The surface this nanobody covered was mostly helical: a stretch of the target rich in small and nonpolar side chains, with a few charged residues and neighbouring loops around it. The target was an HTH gntR-type domain-containing protein, possibly just one domain of it.

Target sequence: MAADTGDSPIDPNKIAYVYMQVADHIAARIASGDLQPGARLAGERDLGTEYGVAYLTARRAVRELRERGLVVTLPAKGTFGAYPETTDDGQEP

Starting nanobody: QVQLVESGGGLVQPGRSLRLSCAASGYPIRYLGMAWYRQAPGKQRELVASITYRGSTNYADSVKGRFTISRDNGKNTVYLQMNSLKPEDTAVYYCNVEYLDYWGQGTQVTVSS

A model of the two together, with the target as the first chain:
């Protein structure tokens, strides 16, 4: 049975895909400083437990965060908060 | 850590317009969904408008057609254009990142004859 019926901030009845809701919630934690640049994000299994979602849903959410540039995954080391970047348009002193 | 400062509130007559601004610092808003909320005295805070990371917008029924949320990622700023203001819009207005649960001081909007 899916674990998405608890006190999770995730609403499976929303139009938005569940993995996007998880990703957006984690993005807010990054913006607030709960996950600092260079800090380790919890593993996908642990995130699934934390958010009350299936493992594959948490994995999809982490992929979304990587695609946005909010985390980086280093093989054998884990997934970490990325340093925010300015728009790369040649601004360098 | 993102910091948000709301401005642009004031006292206006019914039917007039105001534009609220939300200046962000400490983190780029281009990665984030953003929202405006409001709280009238004695009432719970309610969502007014939201704009997603990709630019899609959503509005409370009570403001749809009158209010417009927008963002300027280059200025790290979010706006709320409020037209056809009514006394029922009187509240403190807050800007926030979607899903965050802490609040700044907000900006007071008072619509009164």
């Amino acid at each position: 049975m899916a674990a998405d019926t608890g006190d999770s901030p995730i609403d499976p009845n929303k139009i938005a895909y569940v993995y996007m809701q998880v990703a957006d919630h984690i993005a807010a934690r990054i913006a607030s400083g709960d996950l600092q640049p260079g800090a380790r994000l919890a593993g996908e299994r642990d995130l699934g437990t934390e958010y009350g979602v299936a493992y594959l849903t948490a994995r999809r959410a982490v992929r979304e965060l990587r695609e946005r540039g909010l985390v980086v995954t280093l093989p054998a080391k884990g997934t970490f908060g990325a340093y925010p970047e300015t728009t790369d348009d040649g601004q360098e002193p | 850590q993102v910091q948000l400062v709301e401005s642009g509130g004031g006292l206006v007559q019914p039917g007039r317009s105001l534009r609220l601004s939300c200046a962000a610092s400490g983190y780029p808003i281009r990665y984030l969904g953003m929202a405006w909320y409001r709280q009238a005295p004695g009432k719970q805070r309610e969502l007014v408008a939201s704009i997603t990371y990709r630019g899609s917008t959503n509005y409370a029924d009570s403001v749809k057609g009158r209010f417009t949320i927008s963002r300027d990622n280059g200025k790290n700023t979010v706006y709320l254009q409020m037209n056809s203001l009514k006394p029922e819009d009187t509240a403190v207005y807050y800007c926030n990142v979607e899903y965050l649960d802490y609040w700044g001081q907000g900006t007071q909007v008072t619509v009164s004859s």

Residues are numbered sequentially along each chain, not by an antibody scheme. Nothing here was measured: the complexes were predicted, and every effect on binding was inferred from those models.

In the starting model, the binder's CDR1 loop lay against the target's Ala27, Ile30, Ala31, Leu70 and Pro84. CDR2 reached the target's Glu64 and Arg68, while CDR3 covered its Asp24, His25, Ala28 and Ser32. Each step made one or more replacements in the running best and was compared with it.

The first step was Y31Q, in CDR1, where the tyrosine rested on the target's Leu70 and Pro84. It was predicted to be harmful. The variant could not be placed reliably, so there were no new contacts to read. Losing the ring's nonpolar cover may have mattered in this setting, and the starting design stayed the running best.

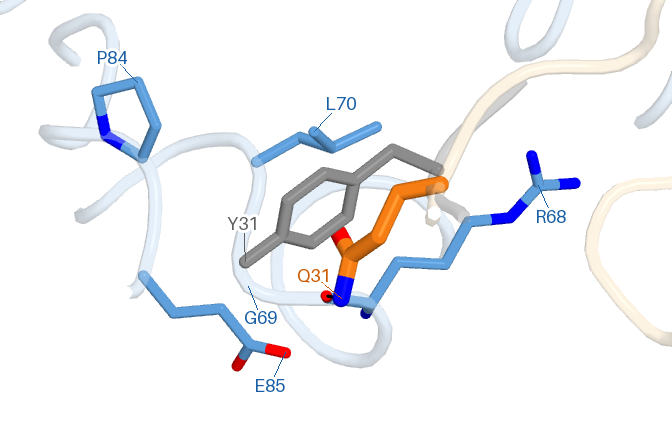
Y31Q near the target's Arg68, Leu70 and Pro84, with the old side chain in gray, the new one in orange and target residues in blue. The close-ups each come from a single predicted structure, whose polar contacts are dashed; a bond that most other predictions lack is treated as absent in the text.

Next came L100F, at a CDR3 leucine that touched the target's Ala28 and Ser32. The modelled interface was essentially unchanged. Phenylalanine met the same residues, while elsewhere the binder's Arg30 gained a salt bridge to the target's Glu85 and the binder's Tyr53 a hydrogen bond to Glu64. The larger side chain apparently fitted without adding much, and it was not kept.

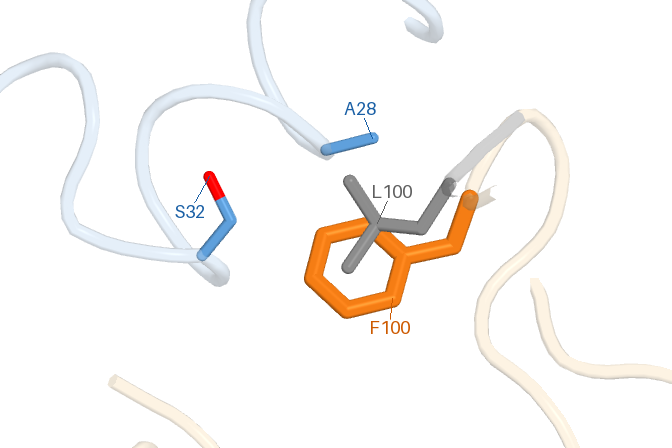
L100F beside the target's Ala28 and Ser32.

The third step combined P28G, R30G and R54W. In CDR1, Pro28 lay against the target's Pro84 and Arg30 hydrogen-bonded to the backbone of Glu85; in CDR2, Arg54 formed a salt bridge with the target's Glu64. The result was a predicted loss, with no dependable pose, and the set was dropped. The glycines could have loosened CDR1, and tryptophan cannot form a salt bridge, but these effects could not be separated.

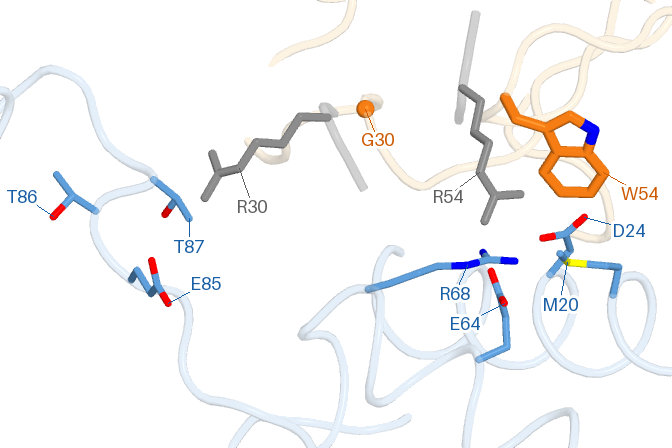
R54W and R30G with the target's Glu64, Arg68 and Glu85.

R30A, Y31Q and L100N were then made together. They replaced the arginine bonded to the target's Glu85 backbone, the tyrosine on its Leu70 and Pro84, and the leucine on its Ala28 and Ser32. The modelled interface improved, and all three were carried forward.

The binder shifted its pose. Its Gln31 now lay against the target's Arg68 and Leu70 and made a hydrogen bond to Arg68 involving the backbone, and its Tyr53 hydrogen-bonded to Glu64. Ala30 had no lasting contact, and Asn100 only grazed its predecessor's partners. Since Y31Q alone had been a predicted loss, its value evidently depended on its company. Perhaps the other replacements let the binder settle where glutamine fitted.

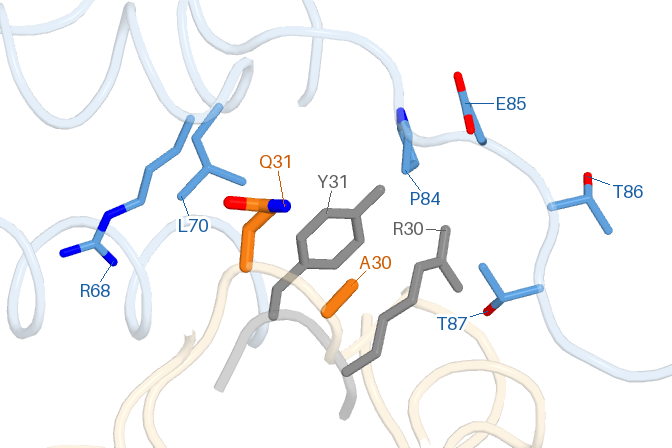
Y31Q and R30A near the target's Arg68, Leu70, Pro84 and Glu85.

The fifth step altered CDR1 with Y27V, P28D and Q31F. The binder's Tyr27 spanned the target's Ile30, Ala31, Leu70 and Pro84; Pro28 touched Pro84 and Thr87; and Gln31 held its place on Arg68 and Leu70. This combination was expected to hurt badly and was discarded. No trustworthy pose emerged. Valine has far less reach than tyrosine and aspartate puts a charge beside a nonpolar ring, though any of the three might have been responsible.

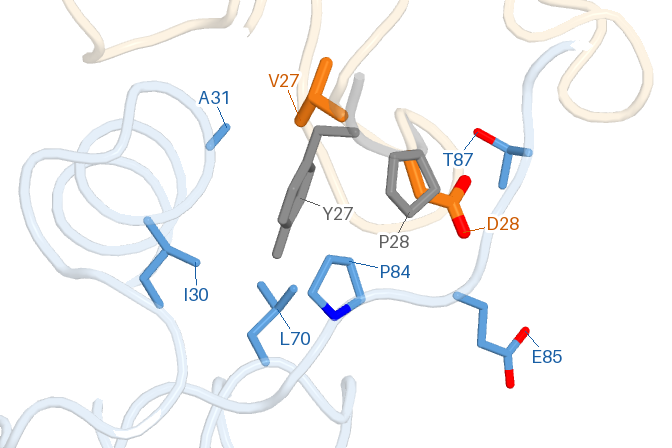
Y27V and P28D, laid onto the earlier design's pose, near the target's Ile30, Ala31, Leu70 and Pro84.

G26T in CDR1 and D101N in CDR3 followed, at positions where neither old residue touched the target consistently. The pair gave a predicted gain and joined the running best. Neither new residue made a steady contact either, so the contacts did not explain the result. A stiffer CDR1, or one less negative charge facing an acidic protein, could only be guesses.

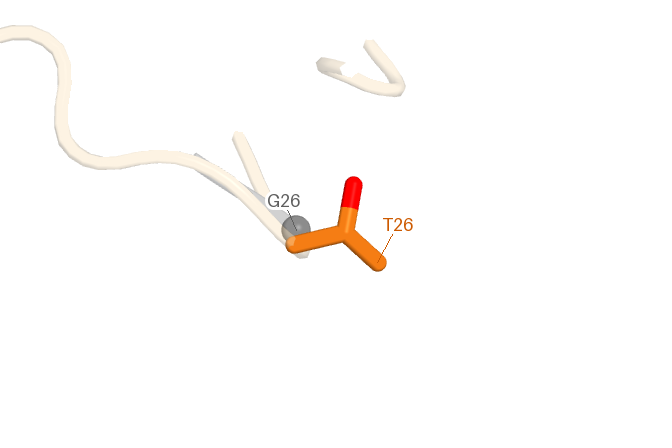
G26T, with no target residue close enough to be drawn.

Step seven paired Y27I with L32H. The binder's Tyr27 covered the target's Ile30, Ala31 and Pro84, and its Leu32 sat on Ala27 and Ala31. The modelled interface deteriorated sharply, leaving no reliable pose, and both old residues stayed. Alanines on a helix offer a low, nonpolar surface, which a shorter side chain at 27 and a more polar one at 32 probably covered less well.

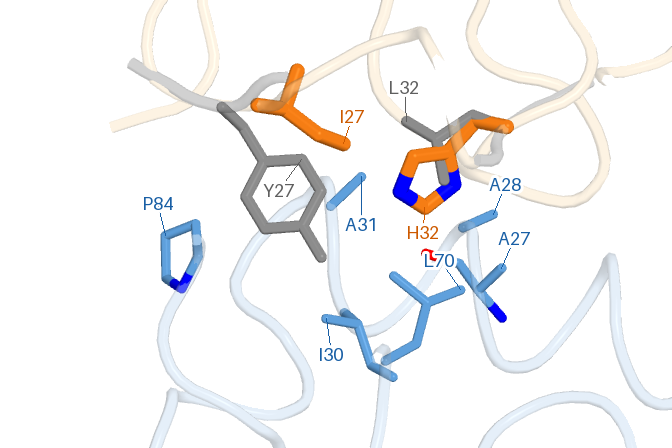
Y27I and L32H, laid onto the earlier design's pose, by the target's Ala27, Ile30, Ala31 and Pro84.

The next replacement, G33N, added a side chain at a CDR1 glycine that had no steady contact with the target. It was predicted to be helpful and was adopted. The binder's new Asn33 hydrogen-bonded to the target's Asp24, and its Glu98 gained a salt bridge with the target's Lys14. An amide can donate a hydrogen bond to a carboxylate without bringing a charge of its own, which probably suited this spot. Here the gain could be assigned to a single replacement.

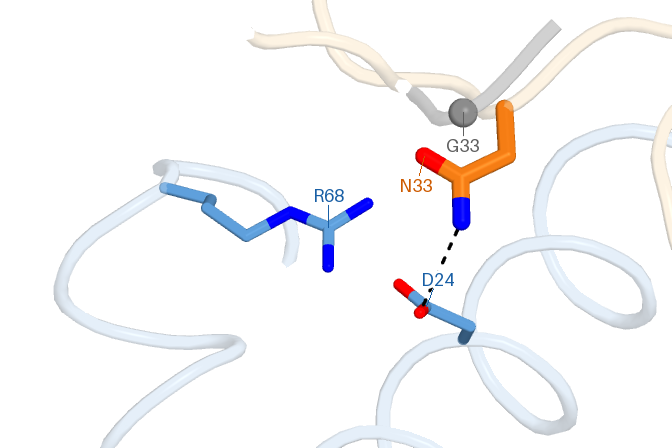
G33N with the target's Asp24 and Arg68.

N33D, Y53S and N101D made up the ninth step. The binder's Asn33 was bonded to the target's Asp24, Tyr53 in CDR2 now rested on Met20 and Arg68, and Asn101 just brushed Asp7. A large predicted loss followed, without a credible pose, so none was retained. Both new aspartates would have faced target aspartates, making repulsion a plausible cause, although serine also gave up the ring's packing.

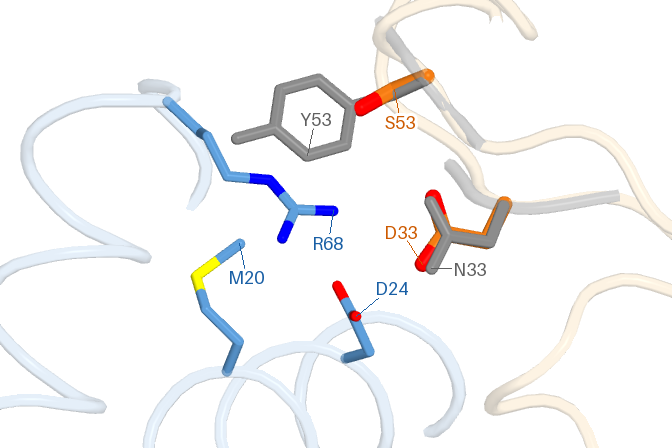
N33D and Y53S, laid onto the earlier design's pose, near the target's Met20, Asp24 and Arg68.

The tenth step changed CDR3 with Y99E, N101I and Y102I. The binder's Tyr99 lay against the target's Pro9, Asp24 and His25 and hydrogen-bonded to Lys14. Asn101 lightly touched the target's Asp7, and Tyr102 leaned on its Ser32. The set was predicted to be very harmful and was rejected. The model gave no firm placement; removing both rings and putting an acid near the target's Asp24 could each have contributed.

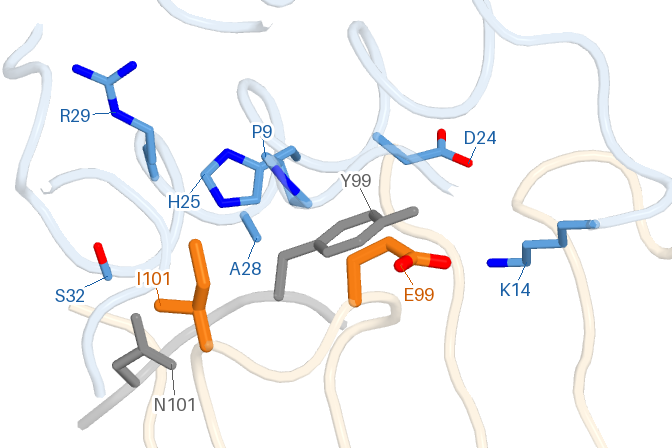
Y99E and N101I with the target's Pro9, Lys14, Asp24, His25 and Ser32.

Then came Y27N, L32N and Y102F. These replaced the binder's tyrosine on the target's Ile30, Ala31 and Pro84, its leucine on Ala27 and Ala31, and its tyrosine on Ser32. The modelled interface deteriorated greatly, and the running best stood.

This variant did have readable contacts. The binder's Asn27 touched the target's Ala31 and hydrogen-bonded to its backbone, Asn32 did likewise with Ala27, and Phe102 had no steady partner. The contacts of position 27 with the target's Ile30 and Pro84 were gone. The new hydrogen bonds apparently did not make up for the lost packing.

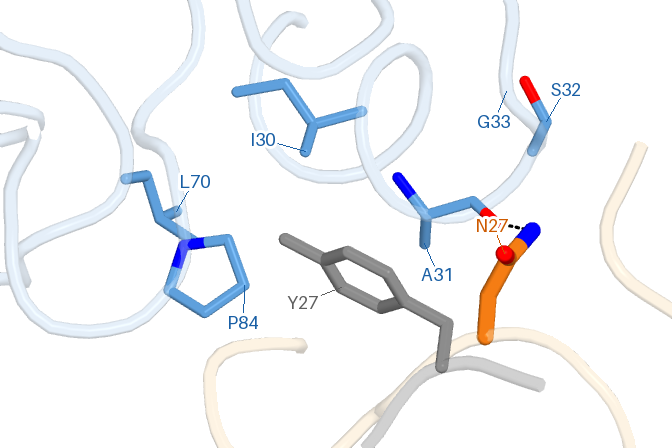
Y27N near the target's Ile30, Ala31 and Pro84.

E98R reversed a charge in CDR3, where the glutamate formed a salt bridge with the target's Lys14 but also sat close to the like-charged Asp24. It was expected to hurt severely and was not kept. There was no dependable pose. Arginine might have complemented the aspartate, but the result suggested that pairing with the lysine mattered more.

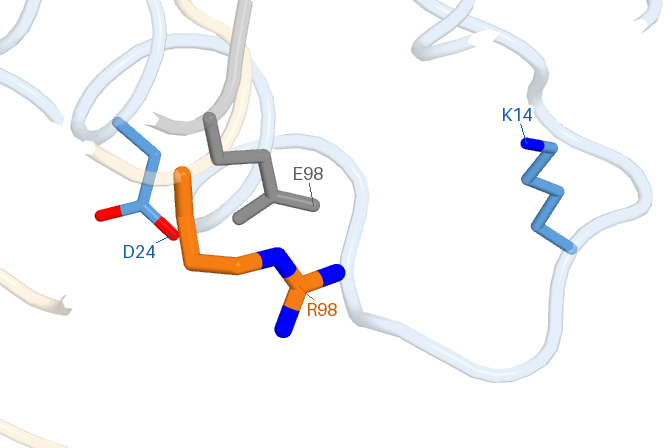
E98R with the target's Lys14 and Asp24.

Y99D, on its own, replaced the tyrosine that packed against the target's Pro9, Asp24 and His25 and bonded to Lys14. The predicted loss was large, the binder could not be placed with confidence, and tyrosine stayed. Aspartate lacks the ring's breadth and reach, and would also bring a negative charge toward the target's Asp24.

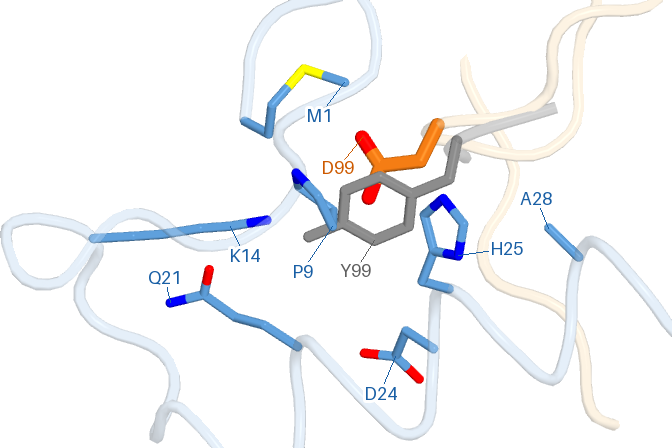
Y99D, laid onto the earlier design's pose, near the target's Pro9, Lys14, Asp24 and His25.

Y99Q put a neutral amide in place of that same tyrosine, with the same contacts at stake. This too was predicted to be very harmful and was set aside, again without a reliable pose. Charge alone therefore seemed unable to explain the aspartate result. More likely, the site depended on tyrosine's shape and the placement of its hydroxyl.

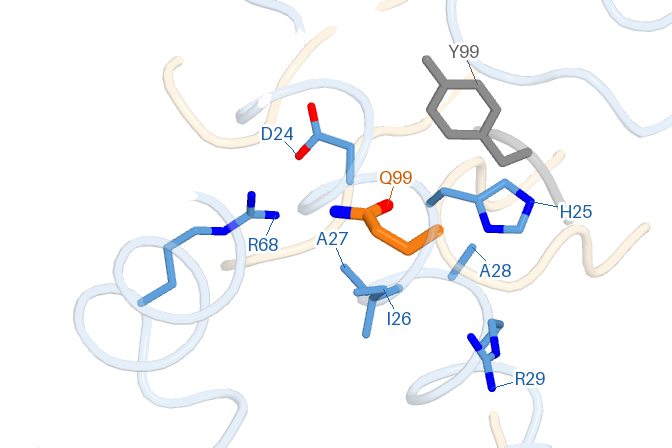
Y99Q, laid onto the earlier design's pose, by the target's Asp24, His25 and Ala28.

Step fifteen combined P28L, E98L and Y99F, replacing the proline on the target's Pro84, the glutamate paired with its Lys14, and the tyrosine on its Pro9, Asp24 and His25. The outcome was a heavy predicted loss, and nothing was carried over. No convincing pose remained. The ring survived at 99, but neither leucine nor phenylalanine could bond to the target's Lys14 as their predecessors had. That was a likely cause, though P28L could have shared the blame.

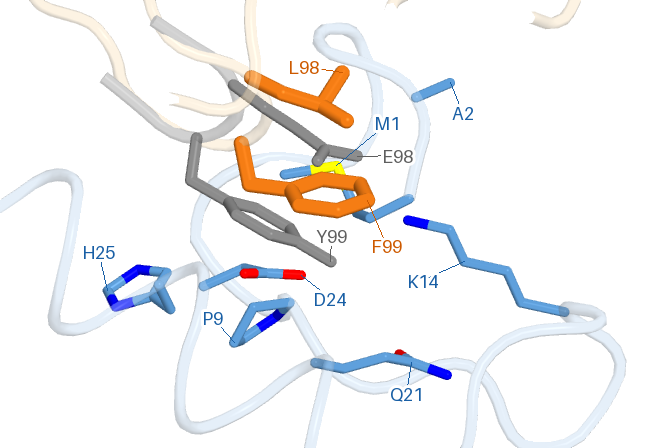
Y99F and E98L, laid onto the earlier design's pose, near the target's Pro9, Lys14, Asp24 and His25.

N33Q, Y53F and E98Q were all chemically modest. They replaced the asparagine bonded to the target's Asp24, the tyrosine on its Met20 and Arg68, and the glutamate paired with its Lys14. Together they were expected to hurt considerably, and they were dropped.

The binder's Phe53 kept the same packing, but Gln33 touched the target's Asp24 without a hydrogen bond, and Gln98 merely skimmed Asp24 and Ala28. The binder's unchanged Tyr99 also lost its contact with Pro9 and its bond to Lys14. These polar contacts seemed to support one another and to need the right side-chain length and charge.

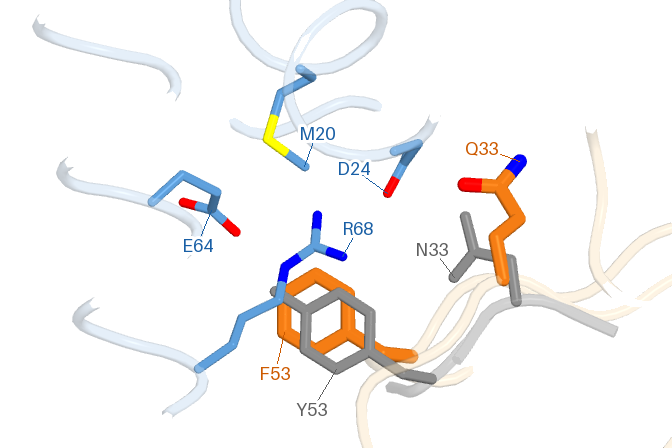
Y53F and N33Q with the target's Met20, Asp24 and Arg68.

The best design overall was the one reached at the eighth step, carrying G26T, R30A, Y31Q, G33N, L100N and D101N. Its interface was modelled with confidence and was predicted to be far better than the starting one.

Final nanobody: QVQLVESGGGLVQPGRSLRLSCAASTYPIAQLNMAWYRQAPGKQRELVASITYRGSTNYADSVKGRFTISRDNGKNTVYLQMNSLKPEDTAVYYCNVEYNNYWGQGTQVTVSS

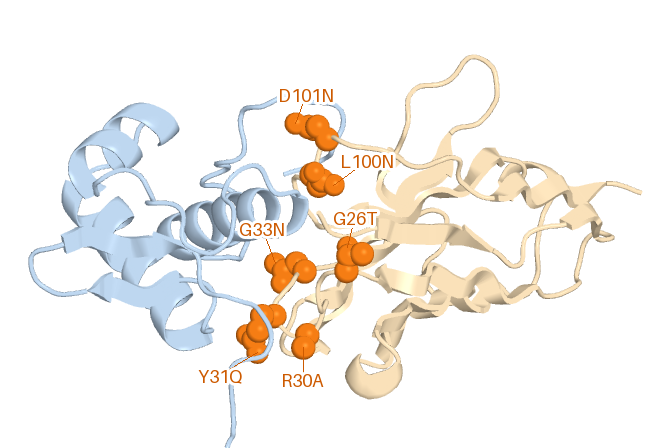
The whole final complex, with the target in pale blue, the binder in pale orange and the side chains that differ from the start as orange spheres.

Against this target, the predictions favored broad, mostly nonpolar cover for the patch formed by its Ala27, Ile30, Ala31 and Pro84. The binder's Tyr27, Pro28 and Leu32 supplied it, although they were only ever replaced in combinations. Nearby, the binder's Val97 sat on the target's Ala28, Tyr102 sat on Ser32, and the first two framework residues made backbone hydrogen bonds around Ala31 and Ser32. The target's Arg68 was met by a ring at binder position 53 and, in the shifted pose, by glutamine at 31.

The clearest preferences lay around the target's Lys14 and Asp24: a short neutral hydrogen-bond donor at binder position 33, an acid at 98, and tyrosine at 99 to combine packing with a bond to the lysine. The predictions argued against reversing the charge at 98, shrinking the side chain at 99, adding acids that face the target's aspartates, and trading the nonpolar cover of CDR1 for small polar residues.